# Reshaping a nanobody against a MerR family regulator

The target was a MerR family transcriptional regulator from Bacillota, possibly a single domain of the protein. The site was a largely helical surface where hydrophobic side chains lay among charged ones. The binder was a 113-residue nanobody, numbered sequentially along its chain.

Target sequence: MRVADDKPVYNISVAADLVGVHPRTLRIYEEAGLVHPTRTPGNTRRYSQADIERLLHVRRLIEEIGVNIAGVRVILRIEERIGVSVEEWLED

Starting nanobody: DVQLVESGGGLVQPGGSLRLSCAASESVFGRSVVAWYRQGPGEQRELVAVIFSDGKAGYADSVKGRFTISRDNAKNMVYLLMSNLRPEDTAVYYCNRLGRSPWGQGTQVTVSS

A model of the two together, with the target as the first chain:
């Protein structure tokens, strides 16, 4: 059921389509430490469903809220520590 | 809190169409990113389509060109129009705000002759 949420099933092209960004943007996010896709033996990136959901959240913070990449890193770390998404606070 | 409730599922023949609805429980907004997921028998839940607050949409390859996600912010509704349905589309479909708990009960779609 939920055990497979971290299974790396999406290639970068599919992930980019789902997130609504260019594949280069996903590479930039990875380089900035916002997502950690796995690699196949052929060195092809694979994203899990959890990765996609994280990326959709990242895109919202950057494109809708206007947070820069460094700020997104801080937000994600805080969310991980306290177990609450800032999305709840953005719904005011 | 916003609660999302799925409806519109049913039994349909291959090649048929069906429109799923996702209703928000509160008059909250058009600021949320909403996604449709599906889970077939014995399978993991998979992301199918995403719609952003500005109306831009994203699709999994398996449904691109056949499914259309849309939103009506005035009614707090998100829809999934499924066309040219195949037996492999059989699943329980869920709408959700990017994997946030809790999940709704979903709506069953069965594609069978």

All structures and binding changes described here were computed, and none was checked by experiment.

In the starting model, the binder's V50 and F52 (CDR2) and L98 (CDR3) gathered around target L56. Its CDR3 arginines R97 and R100 formed salt bridges with target E91, while framework Y37 hydrogen-bonded to target E53. Each variant was built on, and compared with, the best design up to that point, called the working design.

## The CDR2 aromatic residue

F52->L was predicted to impair binding. The binder's phenylalanine had rested against target V19, L56 and R59, and with leucine the complex could not be modelled reliably. Leucine is hydrophobic too, but may lack the broad face needed to span these residues.

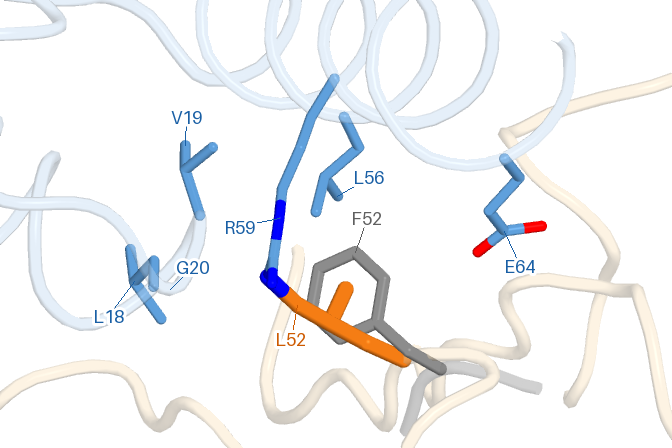
F52->L near target V19, L56 and R59, with the old side chain gray, the new one orange and target residues blue. These views use one predicted model apiece and draw its polar contacts as dashes; the text follows the consensus of the predictions, so the two can differ.

F52->V scored below the working design. This variant also lacked a dependable binding mode, so no new contacts could be assigned. Both results suggested that a smaller aliphatic side chain was a poor substitute for the ring.

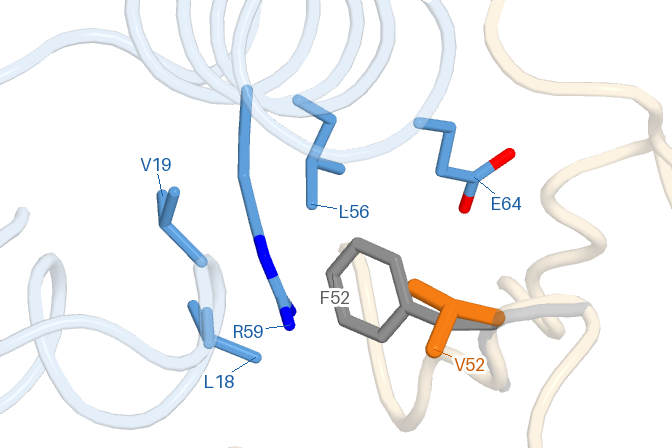
F52->V laid onto the earlier design's pose, beside target V19, L56 and R59.

## CDR3 and its CDR2 neighbors

G99->R had a large positive predicted effect. Glycine had only grazed target E53, whereas arginine lay against target H57, S85 and E87 and formed a salt bridge with E79. Binder L98 also gained contact with target H57. Reaching this acidic region apparently outweighed the nearby positive charge of target R54. The variant became the working design.

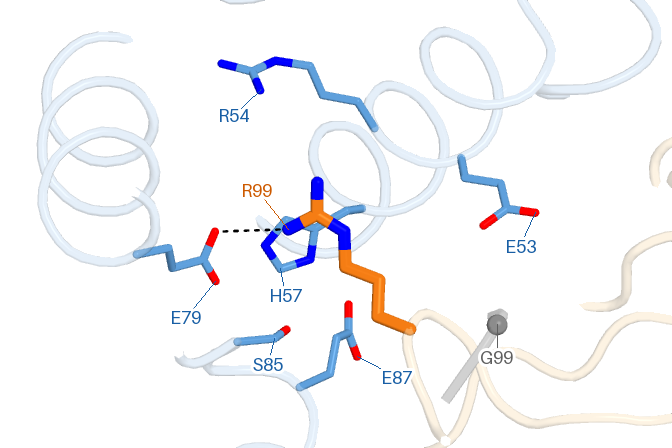
G99->R, with the old binder laid onto the new pose, among target H57, E79, S85 and E87.

S53->H + K56->N + Y59->V + R97->Y was predicted to destabilize the complex severely. Binder S53 had hydrogen-bonded to target E64, and R97 had paired with target E91. K56 had sat near the like-charged target R59, and Y59 had brushed target D17 and L18. No reliable pose emerged, and the mutations' effects could not be separated.

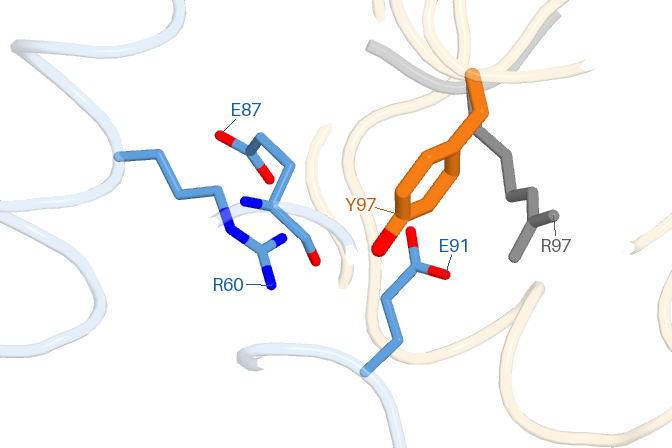
R97->Y laid onto the earlier design's pose, near target R60, E87 and E91.

R99->V scored below the working design. Valine touched target E53 but gave up arginine's contacts with target H57, E79, S85 and E87, and binder Y37 lost its packing against E53. A short, neutral side chain presumably could neither reach the acidic region nor complement its charge.

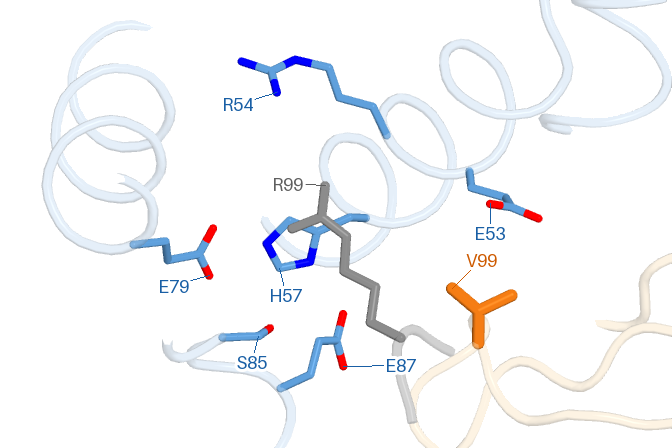
R99->V with target E53, H57, E79, S85 and E87.

The predicted effect of S53->R + R97->N was strongly negative. Neither new residue held a stable contact, so the hydrogen bond to target E64 and the salt bridge to target E91 both vanished. Binder S32 also lost its hydrogen bond to E91. New salt bridges from binder R99 to target D5 and E53 evidently did not compensate.

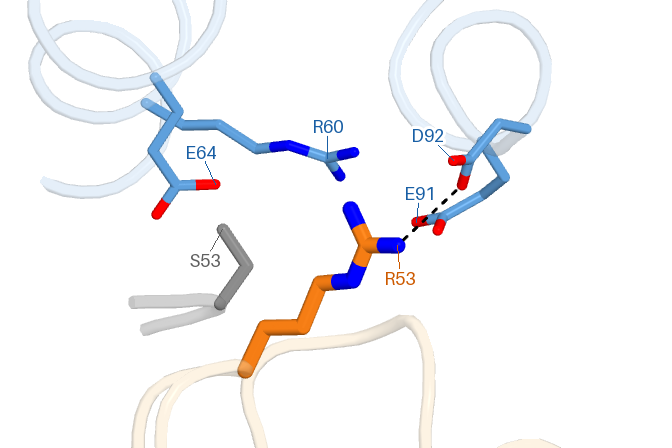
S53->R near target R60, E64, E91 and D92.

## The CDR2 strands and the hydrophobic patch

V50->F was predicted to impair binding sharply. The binder's valine had sat against target L56, and with phenylalanine there was no trustworthy placement of the nanobody. The ring was probably too bulky for this part of the interface.

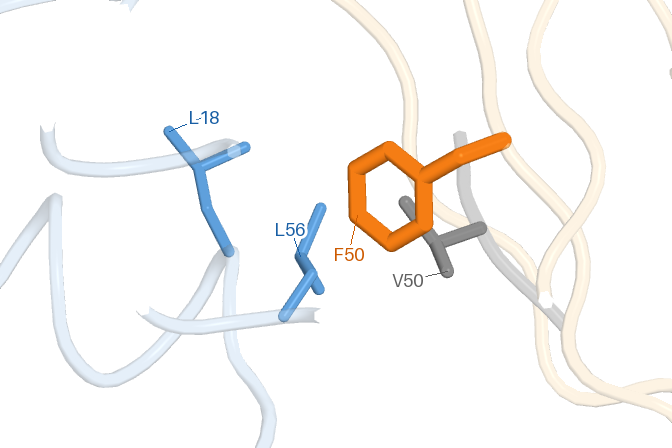
V50->F beside target L18 and L56.

G58->I scored far below the working design. Binder G58 had made only glancing contact with target D17 and L18, and the variant could not be positioned reliably. A hydrophobic side chain branched close to the backbone may have crowded that surface.

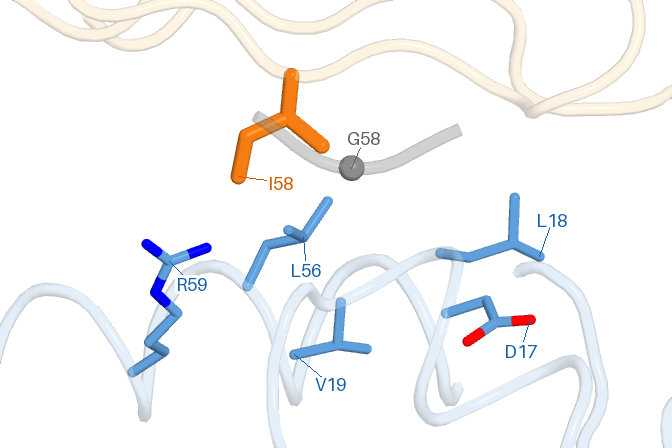
G58->I near target D17, L18 and V19.

V50->F + R97->E had a large negative predicted effect. The mutations replaced the valine against target L56 and reversed the charge facing target E91, and the pose was again uncertain. Repulsion between glutamates was plausible, but V50->F alone had already produced a large drop.

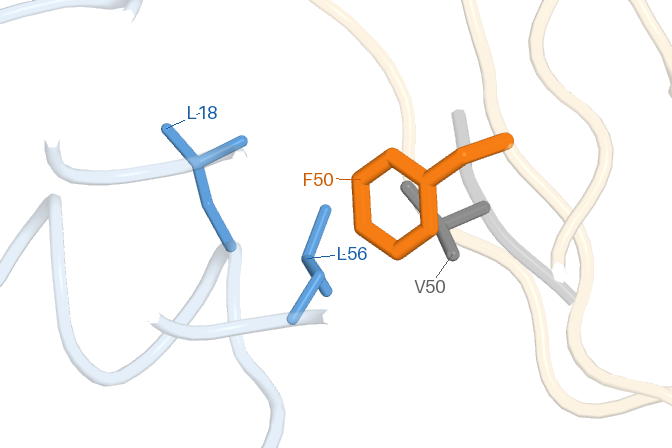
V50->F with target L18 and L56.

S53->N + R97->Y was predicted to destabilize the complex greatly. It changed the binder's partners for target E64 and E91 and left no credible binding mode. Every substitution of R97 had fared poorly, but always alongside another mutation, so its own contribution stayed unresolved.

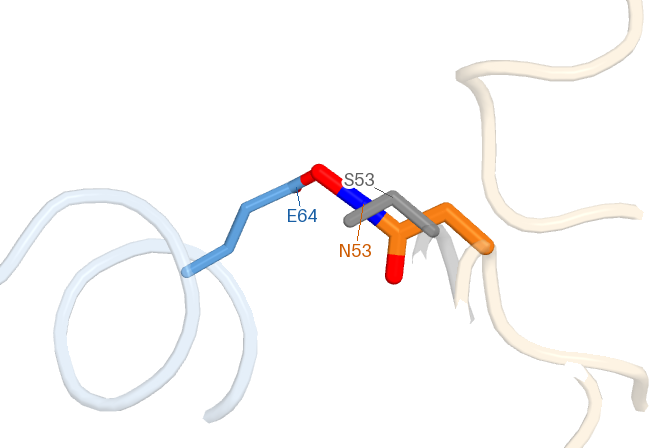
S53->N beside target E64.

F52->W + R99->W scored far below the working design. Binder W52 still covered target V19, L56 and R59, trading E64 for R60. W99 lay against target L56, H57, S85 and E87 but could not form the salt bridge to E79. Hydrogen bonds from binder R31 to target R60 and from binder S53 to target E64 also disappeared. Aromatic packing seemed not to make up for the polar losses.

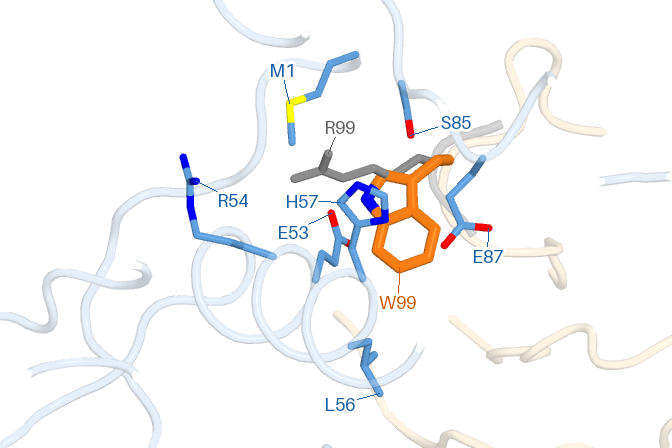
R99->W with target L56, H57, S85 and E87.

## Where the three loops meet the target

S32->H + S53->P + D54->N + G58->N was predicted to improve binding. The pose shifted, and binder position 32 exchanged a hydrogen bond to target E91 for contact with E87. P53 rested against target R60 in place of serine's bond to E64. N54 touched target E64 without aspartate's like charge, and N58 hydrogen-bonded to the backbone of target V19. Elsewhere, binder V33 gained a backbone hydrogen bond to target E87, while L47 lost target L18 and Q49.

Charge relief and the new hydrogen bonds may have helped, although no mutation was isolated. All four were carried into the working design.

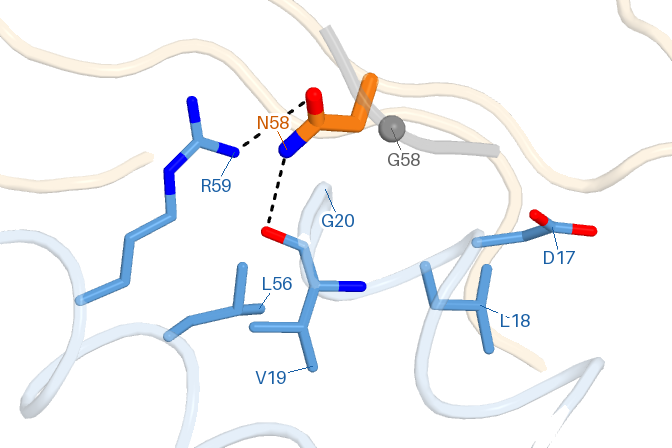
G58->N beside target L18, V19 and G20.

The predicted effect of F52->E + N58->M was strongly negative. Binder F52 had covered target L56, R59 and R60, and N58 had bonded to the target V19 backbone. No dependable pose remained. Likely costs were placing a charge against leucine and losing the asparagine amide, which methionine cannot mimic.

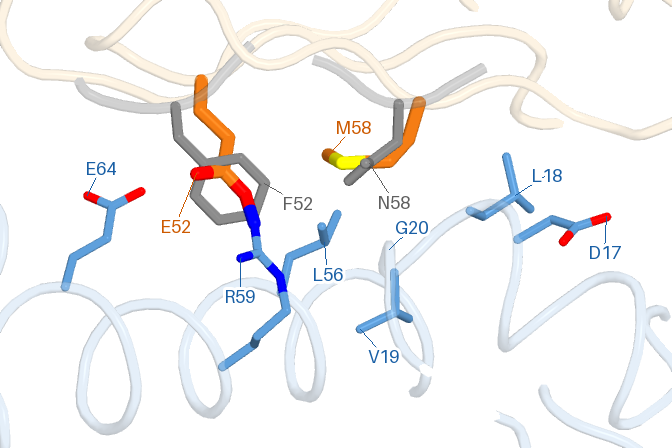
F52->E + N58->M near target V19, L56 and R59.

H32->S + L98->F was predicted to impair binding severely. Binder H32 had touched target E87, and L98 had fitted against target E53 and L56. The variant's placement was unreliable. Serine had served at position 32 in earlier designs, which cast some suspicion on the phenylalanine, though the pose had since moved.

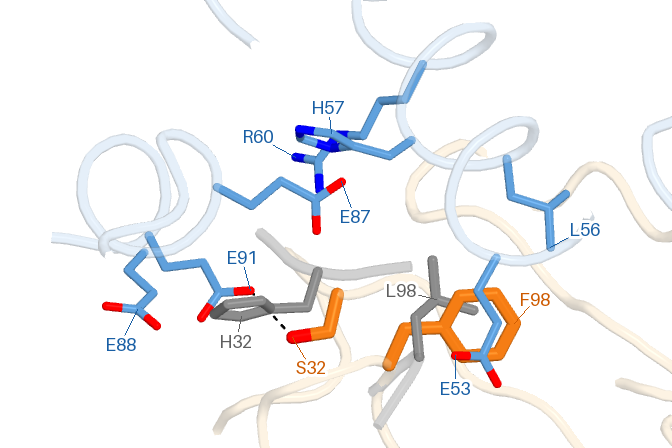
H32->S + L98->F near target E53, L56 and E87.

L98->P scored below the working design. Proline kept contact with target E53 and L56, but the pose shifted. Binder H32 and V33 lost target E87, V33 also left target R60, and R31 and H32 moved against target E91. Proline's constrained backbone may have repositioned CDR3 and, with it, CDR1.

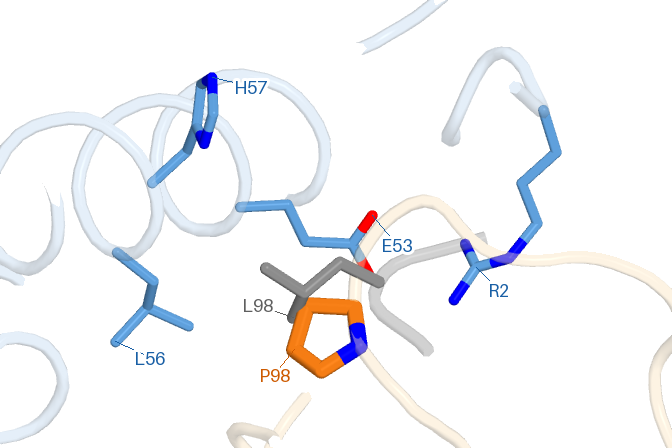
L98->P with target E53, L56 and H57.

V33->I + L98->I was predicted to stabilize the complex. Binder I33 retained target R60 and added L56, though valine's backbone hydrogen bond to E87 was gone. I98 kept target E53 and L56 and added H57. Binder N58 gained a hydrogen bond to the target L18 backbone, while R99 lost a salt bridge to target E53. The pair probably filled the space around L56 better, and both mutations entered the working design.

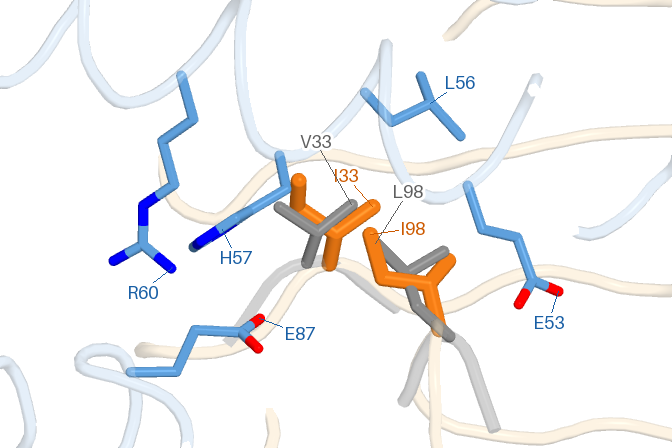
V33->I + L98->I around target L56, H57 and R60.

## CDR3 and the target's chain ends

F29->L + N54->S + R100->M had a positive predicted effect. Binder position 29 had no lasting contact before or after, and S54 preserved asparagine's hydrogen bond to target E64. M100 exchanged a salt bridge with target E88 for packing against E87 and E88 and a backbone hydrogen bond to target R2. Binder Q44 and N58 gained hydrogen bonds to target D5 and R59, respectively. The contacts changed most at position 100, but credit could not be assigned to it alone. This became the working design.

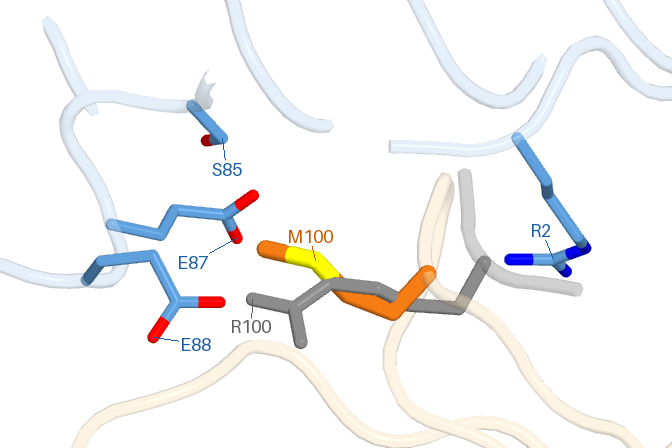
R100->M with target R2, E87 and E88.

R99->G was predicted to destabilize the complex markedly. By then the binder's arginine formed salt bridges with target E79 and E87, hydrogen bonds with H57 and S85, and backbone bonds with R2 and E53. Glycine merely skimmed E53, and binder M100 lost target E87. This single reversion supported arginine's role as an anchor.

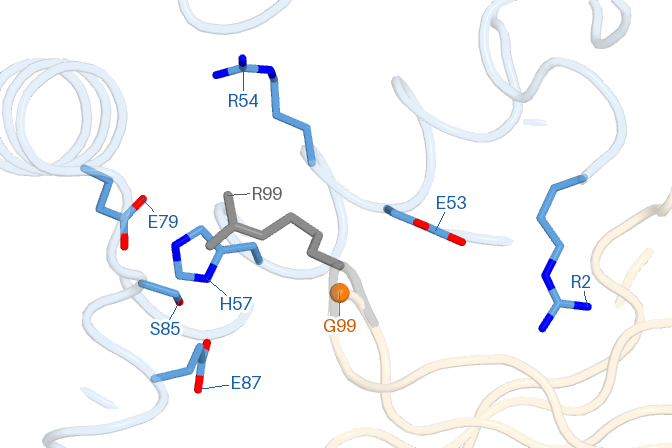
R99->G among target R2, E53, H57, E79, S85 and E87.

R31->G + F52->L + I98->F scored far below the working design. The nanobody adopted a different pose, and position 31 lost its backbone hydrogen bond to target R60. Binder L52 touched target D17 instead of L56, R59, R60 and E64. F98 left target E53 and H57 for L18 and I52, keeping L56. Changing both hydrophobic residues may have disrupted the fit around L56.

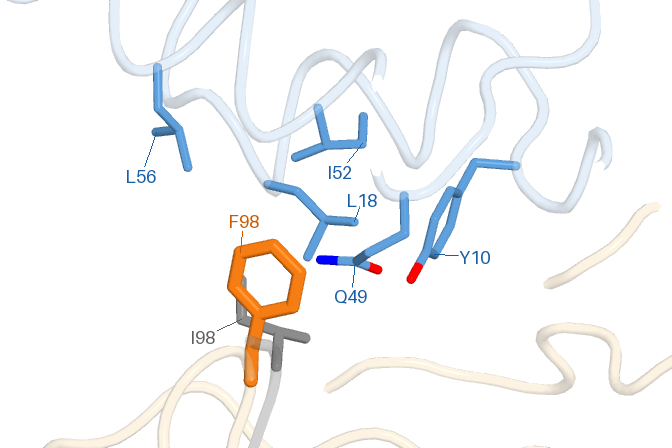
I98->F, with the old binder laid onto the new pose, near target L18, I52 and L56.

## The assembled interface

The best design overall was the variant made by F29->L + N54->S + R100->M. It scored far above the starting nanobody and had a confidently modelled interface. Relative to the start, it carried F29->L + S32->H + V33->I + S53->P + D54->S + G58->N + L98->I + G99->R + R100->M.

Final nanobody: DVQLVESGGGLVQPGGSLRLSCAASESVLGRHIVAWYRQGPGEQRELVAVIFPSGKANYADSVKGRFTISRDNAKNMVYLLMSNLRPEDTAVYYCNRIRMSPWGQGTQVTVSS

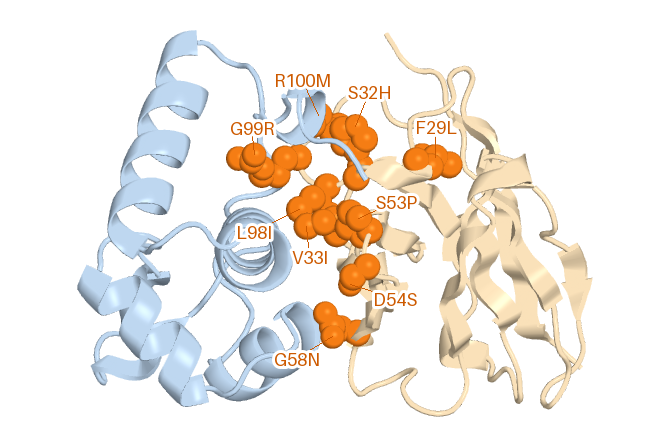
The whole final complex, with the target pale blue, the binder pale orange and side chains that differ from the start as orange spheres.

## What this target wants from a binder

The predictions most clearly favored arginine at binder position 99, long enough to lie along target H57 and positively charged to meet E79 and E87. They also favored a hydrophobic cluster around target L56, with phenylalanine at binder position 52, compact valine at 50, and isoleucines at 33 and 98, the last two tested only as a pair.

Around that core, support came from combined mutations. The favored binder had small, neutral hydrogen-bonding residues at 54, facing target E64, and at 58, facing the target V19 backbone. P53 lay against target R60, H32 against E87, and M100 against E87 and E88. Framework Y37, Q44 and K64 added polar contacts with target E53, D5 and D17, respectively, but were never varied.

The predictions argued against glycine or valine at binder position 99, leucine or valine at 52, phenylalanine at 50, isoleucine at 58 and proline at 98. Tryptophan at 52 or 99, glutamate at 52, phenylalanine at 98 and replacements of R97 appeared only in unfavorable combinations, so the case for avoiding them was less direct.